# A minibinder for Enterococcus faecalis adenylate kinase

The starting design is an 89-residue helical minibinder that meets Enterococcus faecalis adenylate kinase mainly through its third and fourth helices.

Target sequence: MNLILMGLPGAGKGTQAEKIIDTYGIPHISTGDMFRAAMKNETALGLEAKSYIDKGELVPDEVTNGIVKERLAEPDTDKGFLLDGFPRTLDQAKALDTMLKELNKKIDAVIDIHVEEDVLIERLAGRFICRTCGATYHKLFNPPKVEGTCDRCGGHEFYQREDDKPETVKNRLAVNIESSAPILAFYKEQGLMHTIDGNREIDTVFSDVKKIIDEN

Starting binder: ETFEEARERFLRFAEAKDFEAMFRSVEEVLLEDRPDSEDLFMILAEEGLRFARENGQEELRERKAKRLAAMADVLFGPLGPILEIFLRQ

Helix 3 presents acidic side chains to target Arg131 and Arg161. Helix 4 lays nonpolar residues against target Phe35, Ile53 and Val59, while helix 1 rests on target Thr132 to Gly134. All structures and outcomes here are computed, and none has been checked by experiment.

Each variant is compared with its parent, the best design so far. Mutations and residues belong to the binder unless marked as the target's.

## Helices 1 and 4 and the C-terminus

F3I, K66P and P81A together reduce predicted binding. Ile3 loses the phenyl ring's contact with target Thr132, and Ala81 gives up the proline's contact with target Arg172. Pro66 still meets target Gly56, but proline lacks a backbone amide hydrogen and may disturb helix 4, where Asp73 loses its salt bridge to target Arg88. Any of these mutations could be responsible.

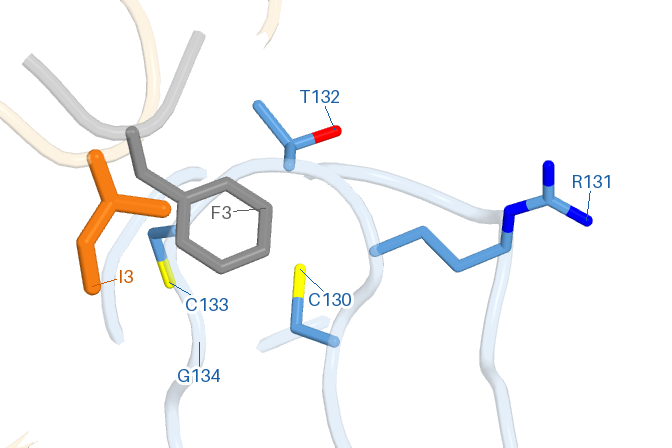
F3I beside target Cys130 to Gly134, with the old side chain gray, the new one orange and target residues blue. The close-ups each come from a single predicted structure, whose polar contacts are dashed; the text goes by what most predictions agree on, which may be fewer bonds.

Q89L improves predicted binding. Gln89 only grazes target Glu162, whereas leucine settles against it, plausibly using the nonpolar stem of the glutamate. Arg50 also trades an unfavorable approach to target Arg131 for a salt bridge with target Glu162, though it now lies near the target's positive Lys165. This variant becomes the parent.

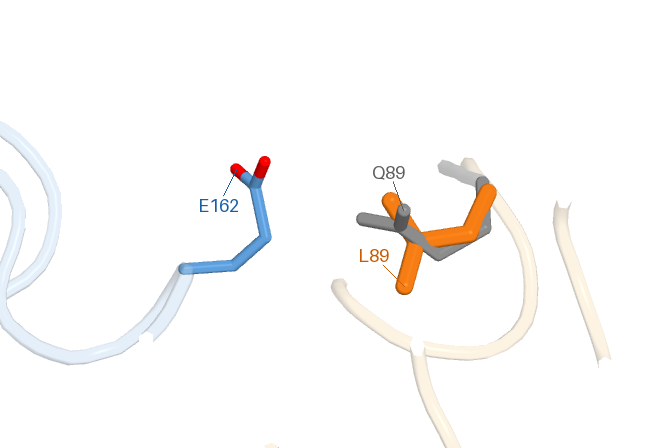
Q89L next to target Glu162.

With E4W, D73L and L89Y, predicted binding is reduced. Trp4 loses most of the glutamate's contact with target Thr132 and Cys133. Leu73 keeps the backbone hydrogen bond to target Arg88 but cannot form the salt bridge. Tyr89 stays against target Glu162, while Glu46 loses its hold on that residue. The lost polar interactions may matter, but the mutations are not separated.

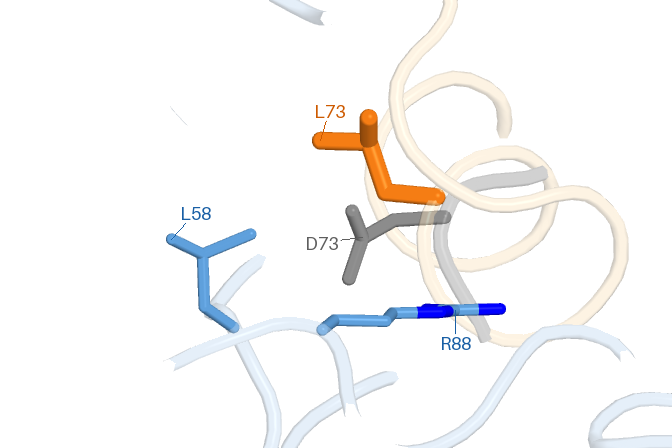
D73L with target Leu58 and Arg88.

## Helices 2 and 4

Combining L31M with R67K improves predicted binding, and both are carried forward. Leu31 only skims target Arg36 and Met39, while the longer methionine lies against both and makes a backbone hydrogen bond to target Lys40. Lys67 preserves the arginine's contact with target Ile53 and its salt bridge to target Asp54. This variant alone cannot apportion the gain.

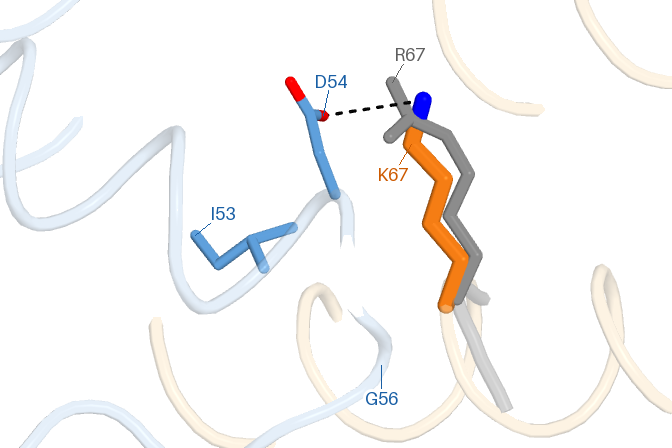
R67K beside target Ile53, Asp54 and Gly56.

## The acidic face of helix 3

E47M leaves predicted binding essentially unchanged, so the parent stays. The salt bridge from Glu47 to target Arg131 disappears, but so does Arg7's close approach to that same positive charge, and Asp73 pairs with target Arg88. These shifts may offset one another.

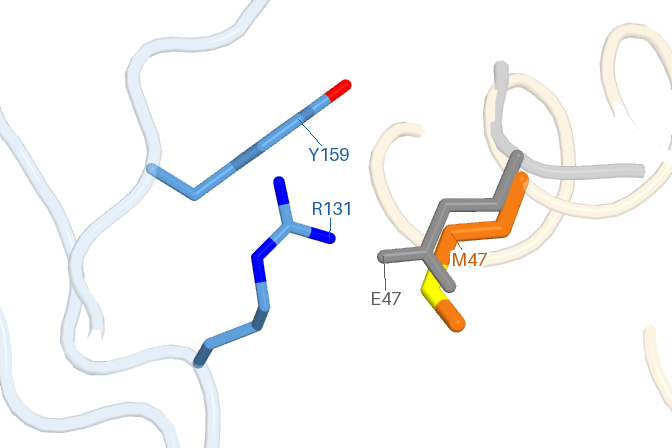
E47M near target Arg131 and Tyr159.

E47I also makes little difference to predicted binding and is not kept. Isoleucine hardly reaches target Arg131, while Arg7 gains a hydrogen bond to that residue's backbone and Asp73 again pairs with target Arg88. Both replacements suggest that the Glu47 salt bridge is dispensable.

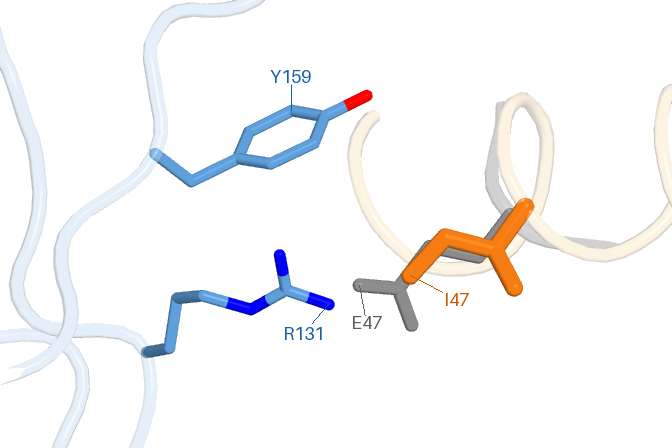
E47I near target Arg131 and Tyr159.

E46Y with K67H reduces predicted binding sharply. In the parent, Glu46 lies against target Arg161 and hydrogen-bonds to the backbone of target Glu162, while Lys67 pairs with target Asp54. The variant cannot be placed reliably on the target, so its contacts are unknown. Tyrosine may be too bulky for the site, and the shorter, mostly neutral histidine may replace lysine poorly.

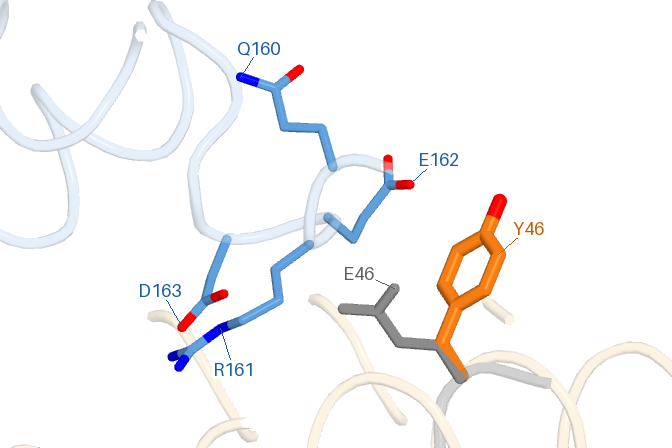
E46Y with target Gln160 to Asp163, the variant superimposed on the parent's pose.

## Around the rim

Reverting with M31L leaves predicted binding about the same, and Met31 stays in the parent. Leucine draws back from target Arg36 and Met39 and loses the hydrogen bond to target Lys40. Because this costs so little, R67K is the likelier source of the earlier paired gain, although its contacts do not show why.

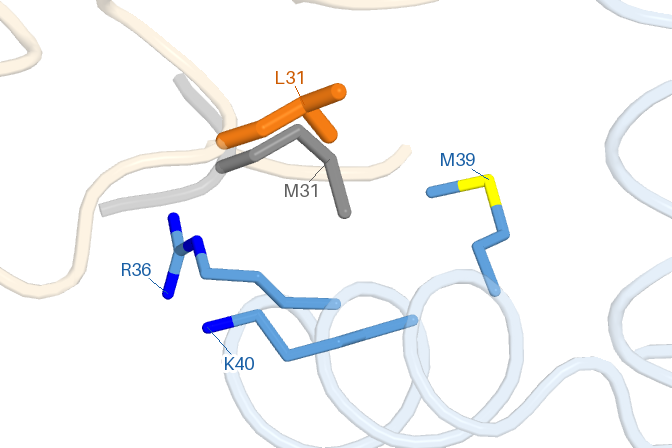
M31L beside target Arg36, Met39 and Lys40.

Predicted binding holds level with R88P, which is not adopted. Neither side chain contacts the target consistently. Elsewhere, Asp73 gains its salt bridge to the target's own Arg88, and Pro81 leaves target Asn171. Proline is probably tolerated because little helix remains to disrupt so near the terminus.

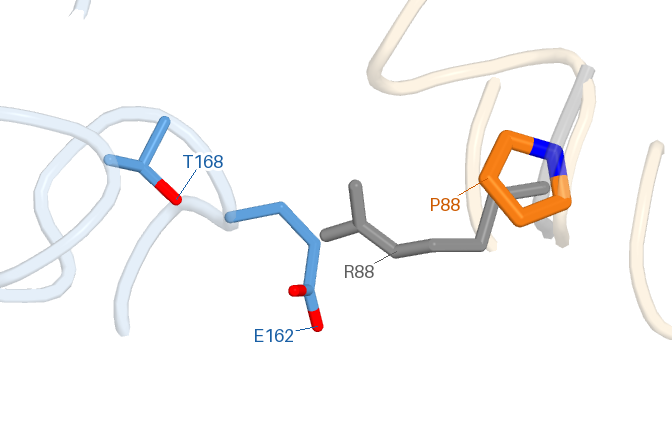
R88P with target Glu162 and Thr168.

E4L plus R50A has no appreciable effect on predicted binding, and the parent stands. Leu4 keeps contact with target Thr132 but not Cys133, and Ala50 loses the salt bridge to target Glu162. Neither interaction appears essential, unless the mutations compensate for each other.

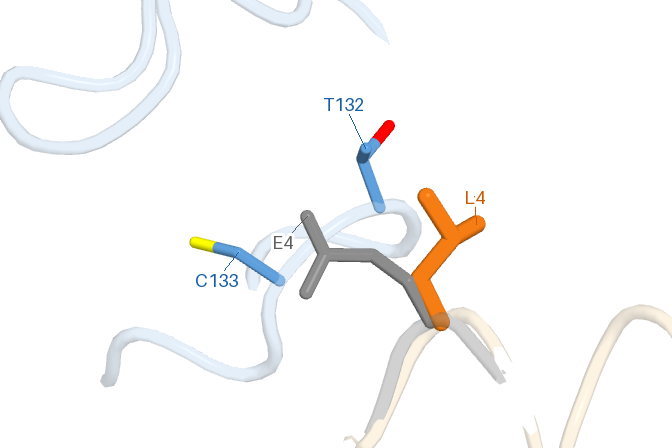
E4L beside target Thr132 and Cys133.

G80L leaves predicted binding much as it was and is set aside. Gly80 brushes target Arg172, Val175 and Asn176, whereas leucine finds no consistent partner, so its added bulk seems unused. A new contact between Ile82 and target Asp163 brings no evident benefit.

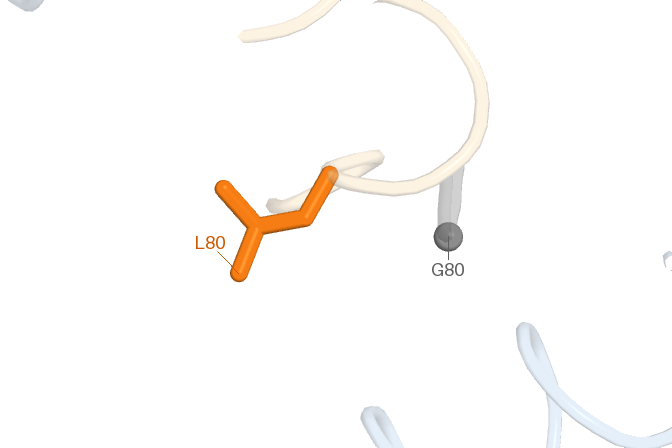
G80L, with the parent superimposed on the new pose and no target residue close enough to draw.

## Nonpolar contacts of helices 1 and 4

F3Y, K66L and L75P together greatly reduce predicted binding. Tyr3 loses contact with target Thr132, and Leu66, like the lysine, scarcely reaches target Gly56. Leu75 rests on target Gly32 and Arg36, but Pro75 meets target Phe35 instead. Leu79 also replaces Asp73 against target Leu58, suggesting that proline may distort the end of helix 4 and the following loop.

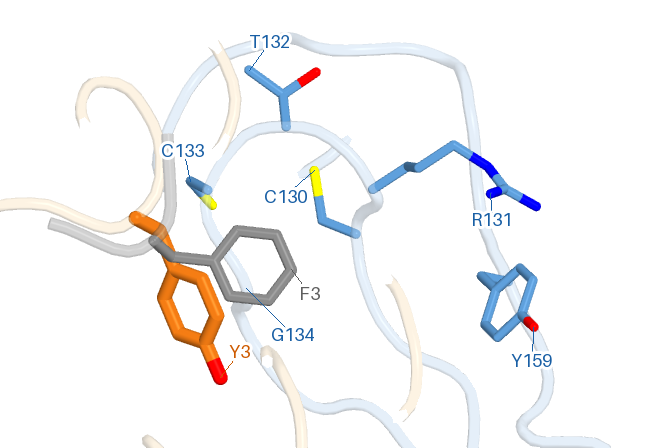
F3Y in the triple variant, with target Cys130 to Gly134 and Tyr159.

F3Y alone leaves predicted binding effectively unchanged, so Phe3 stays. Tyrosine keeps the ring's contacts with target Thr132 to Gly134 and adds a hydrogen bond to the backbone of target Arg131, while Glu4 slips off target Thr132. The preceding large loss therefore probably involves L75P or K66L, with proline the stronger suspect on chemical grounds.

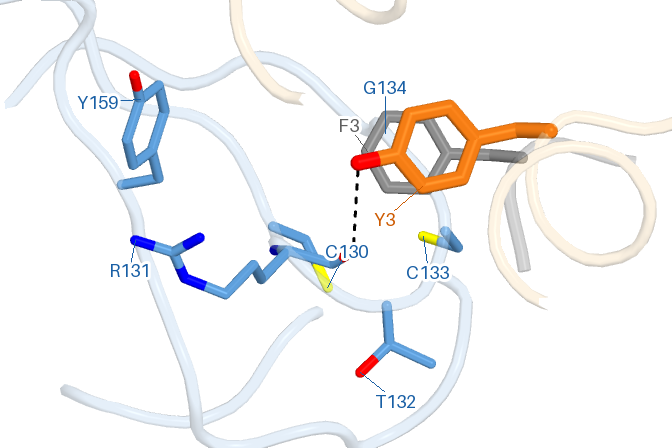
F3Y alone, with target Cys130 to Gly134 and Tyr159.

## Around target Arg36

Predicted binding improves with F76E, which joins the parent. Phe76 makes only glancing contact with target Arg36, whereas glutamate forms a salt bridge with it. Asp73 also pairs with target Arg88, though Val74 loses contact with target Ile53. Replacing a little-used aromatic ring with a complementary charge plausibly explains the gain.

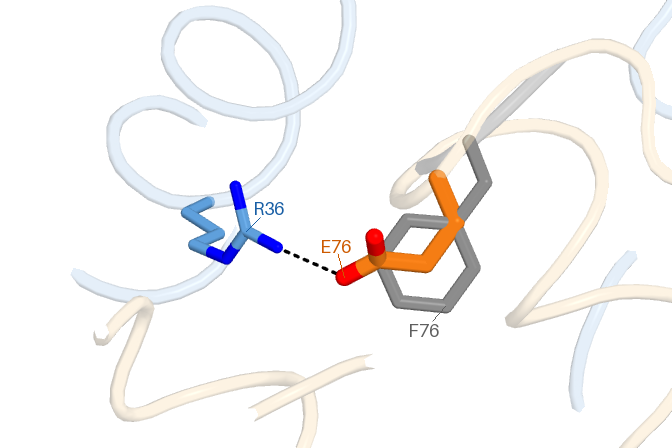
F76E next to target Arg36.

E4A, L30A and D33G together improve predicted binding, and all are retained. Ala4 leaves target Cys133, and Ala30 keeps its backbone hydrogen bond to target Arg36, which needs no large side chain. Gly33 gives up a salt bridge to target Arg36 but also removes a negative charge close to the target's own Asp33. Relieving that repulsion may help, especially with Glu76 available to pair with the arginine. On helix 3, Ile43 gains contact with target Ile129 and Glu46 with target Arg161. No single mutation can be credited.

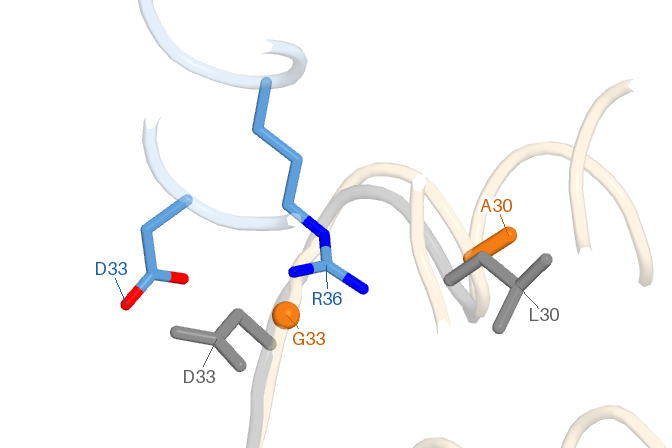
D33G and L30A with target Asp33 and Arg36.

## Beside target Glu162

The reversion L89Q leaves predicted binding roughly unchanged, and Leu89 is kept. Glutamine loosens the contact with target Glu162, while Arg50 loses both a hydrogen bond to target Tyr159 and an unfavorable approach to target Lys165. Leucine's earlier advantage seems to depend on the surrounding design, and the contacts do not fully explain this.

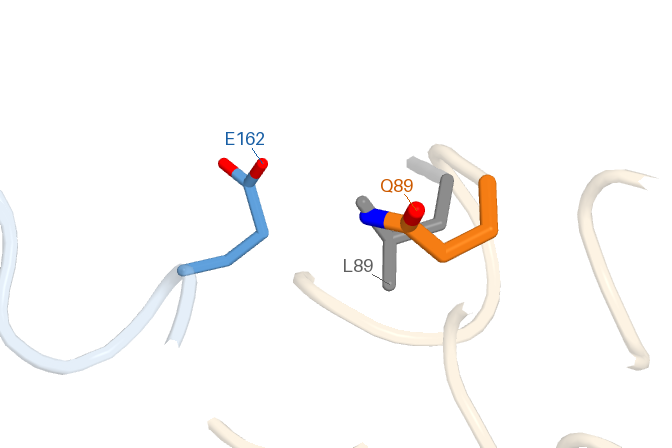
L89Q next to target Glu162.

## The whole interface

The best design carries E4A, L30A, L31M, D33G, R67K, F76E and Q89L. Its predicted binding is greatly improved over the start, and its interface is modelled with confidence.

Final binder: ETFAEARERFLRFAEAKDFEAMFRSVEEVAMEGRPDSEDLFMILAEEGLRFARENGQEELRERKAKKLAAMADVLEGPLGPILEIFLRL

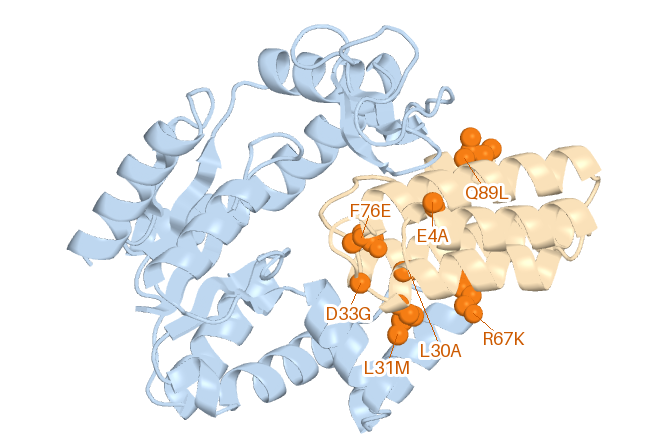
The final complex, with the target pale blue, the binder pale orange and side chains that differ from the start as orange spheres.

The predictions favor a nonpolar face on helix 4 bordered by complementary charges. Ala70, Met71, Val74 and Leu75 cover the target patch around Phe35, Ile53 and Val59. Lysine at 67 suits target Asp54, aspartate at 73 pairs with target Arg88, and glutamate at 76, supported by a single mutation, suits target Arg36. On helix 3, Glu38 and Asp39 pair with target Arg161, though neither is varied, and Glu46 hydrogen-bonds to target Tyr159 and the backbone of target Glu162.

The periphery is more permissive. Position 3 accepts phenylalanine or tyrosine, small residues are favored as a set at 4, 30 and 33, and leucine at 89 helps in one setting. Positions 31, 47, 50, 80 and 88 tolerate the replacements tried. The predictions disfavor proline in helix 4, a bulky ring at 46 together with histidine at 67, and loss of the charge at 73, although each warning rests on variants with several mutations.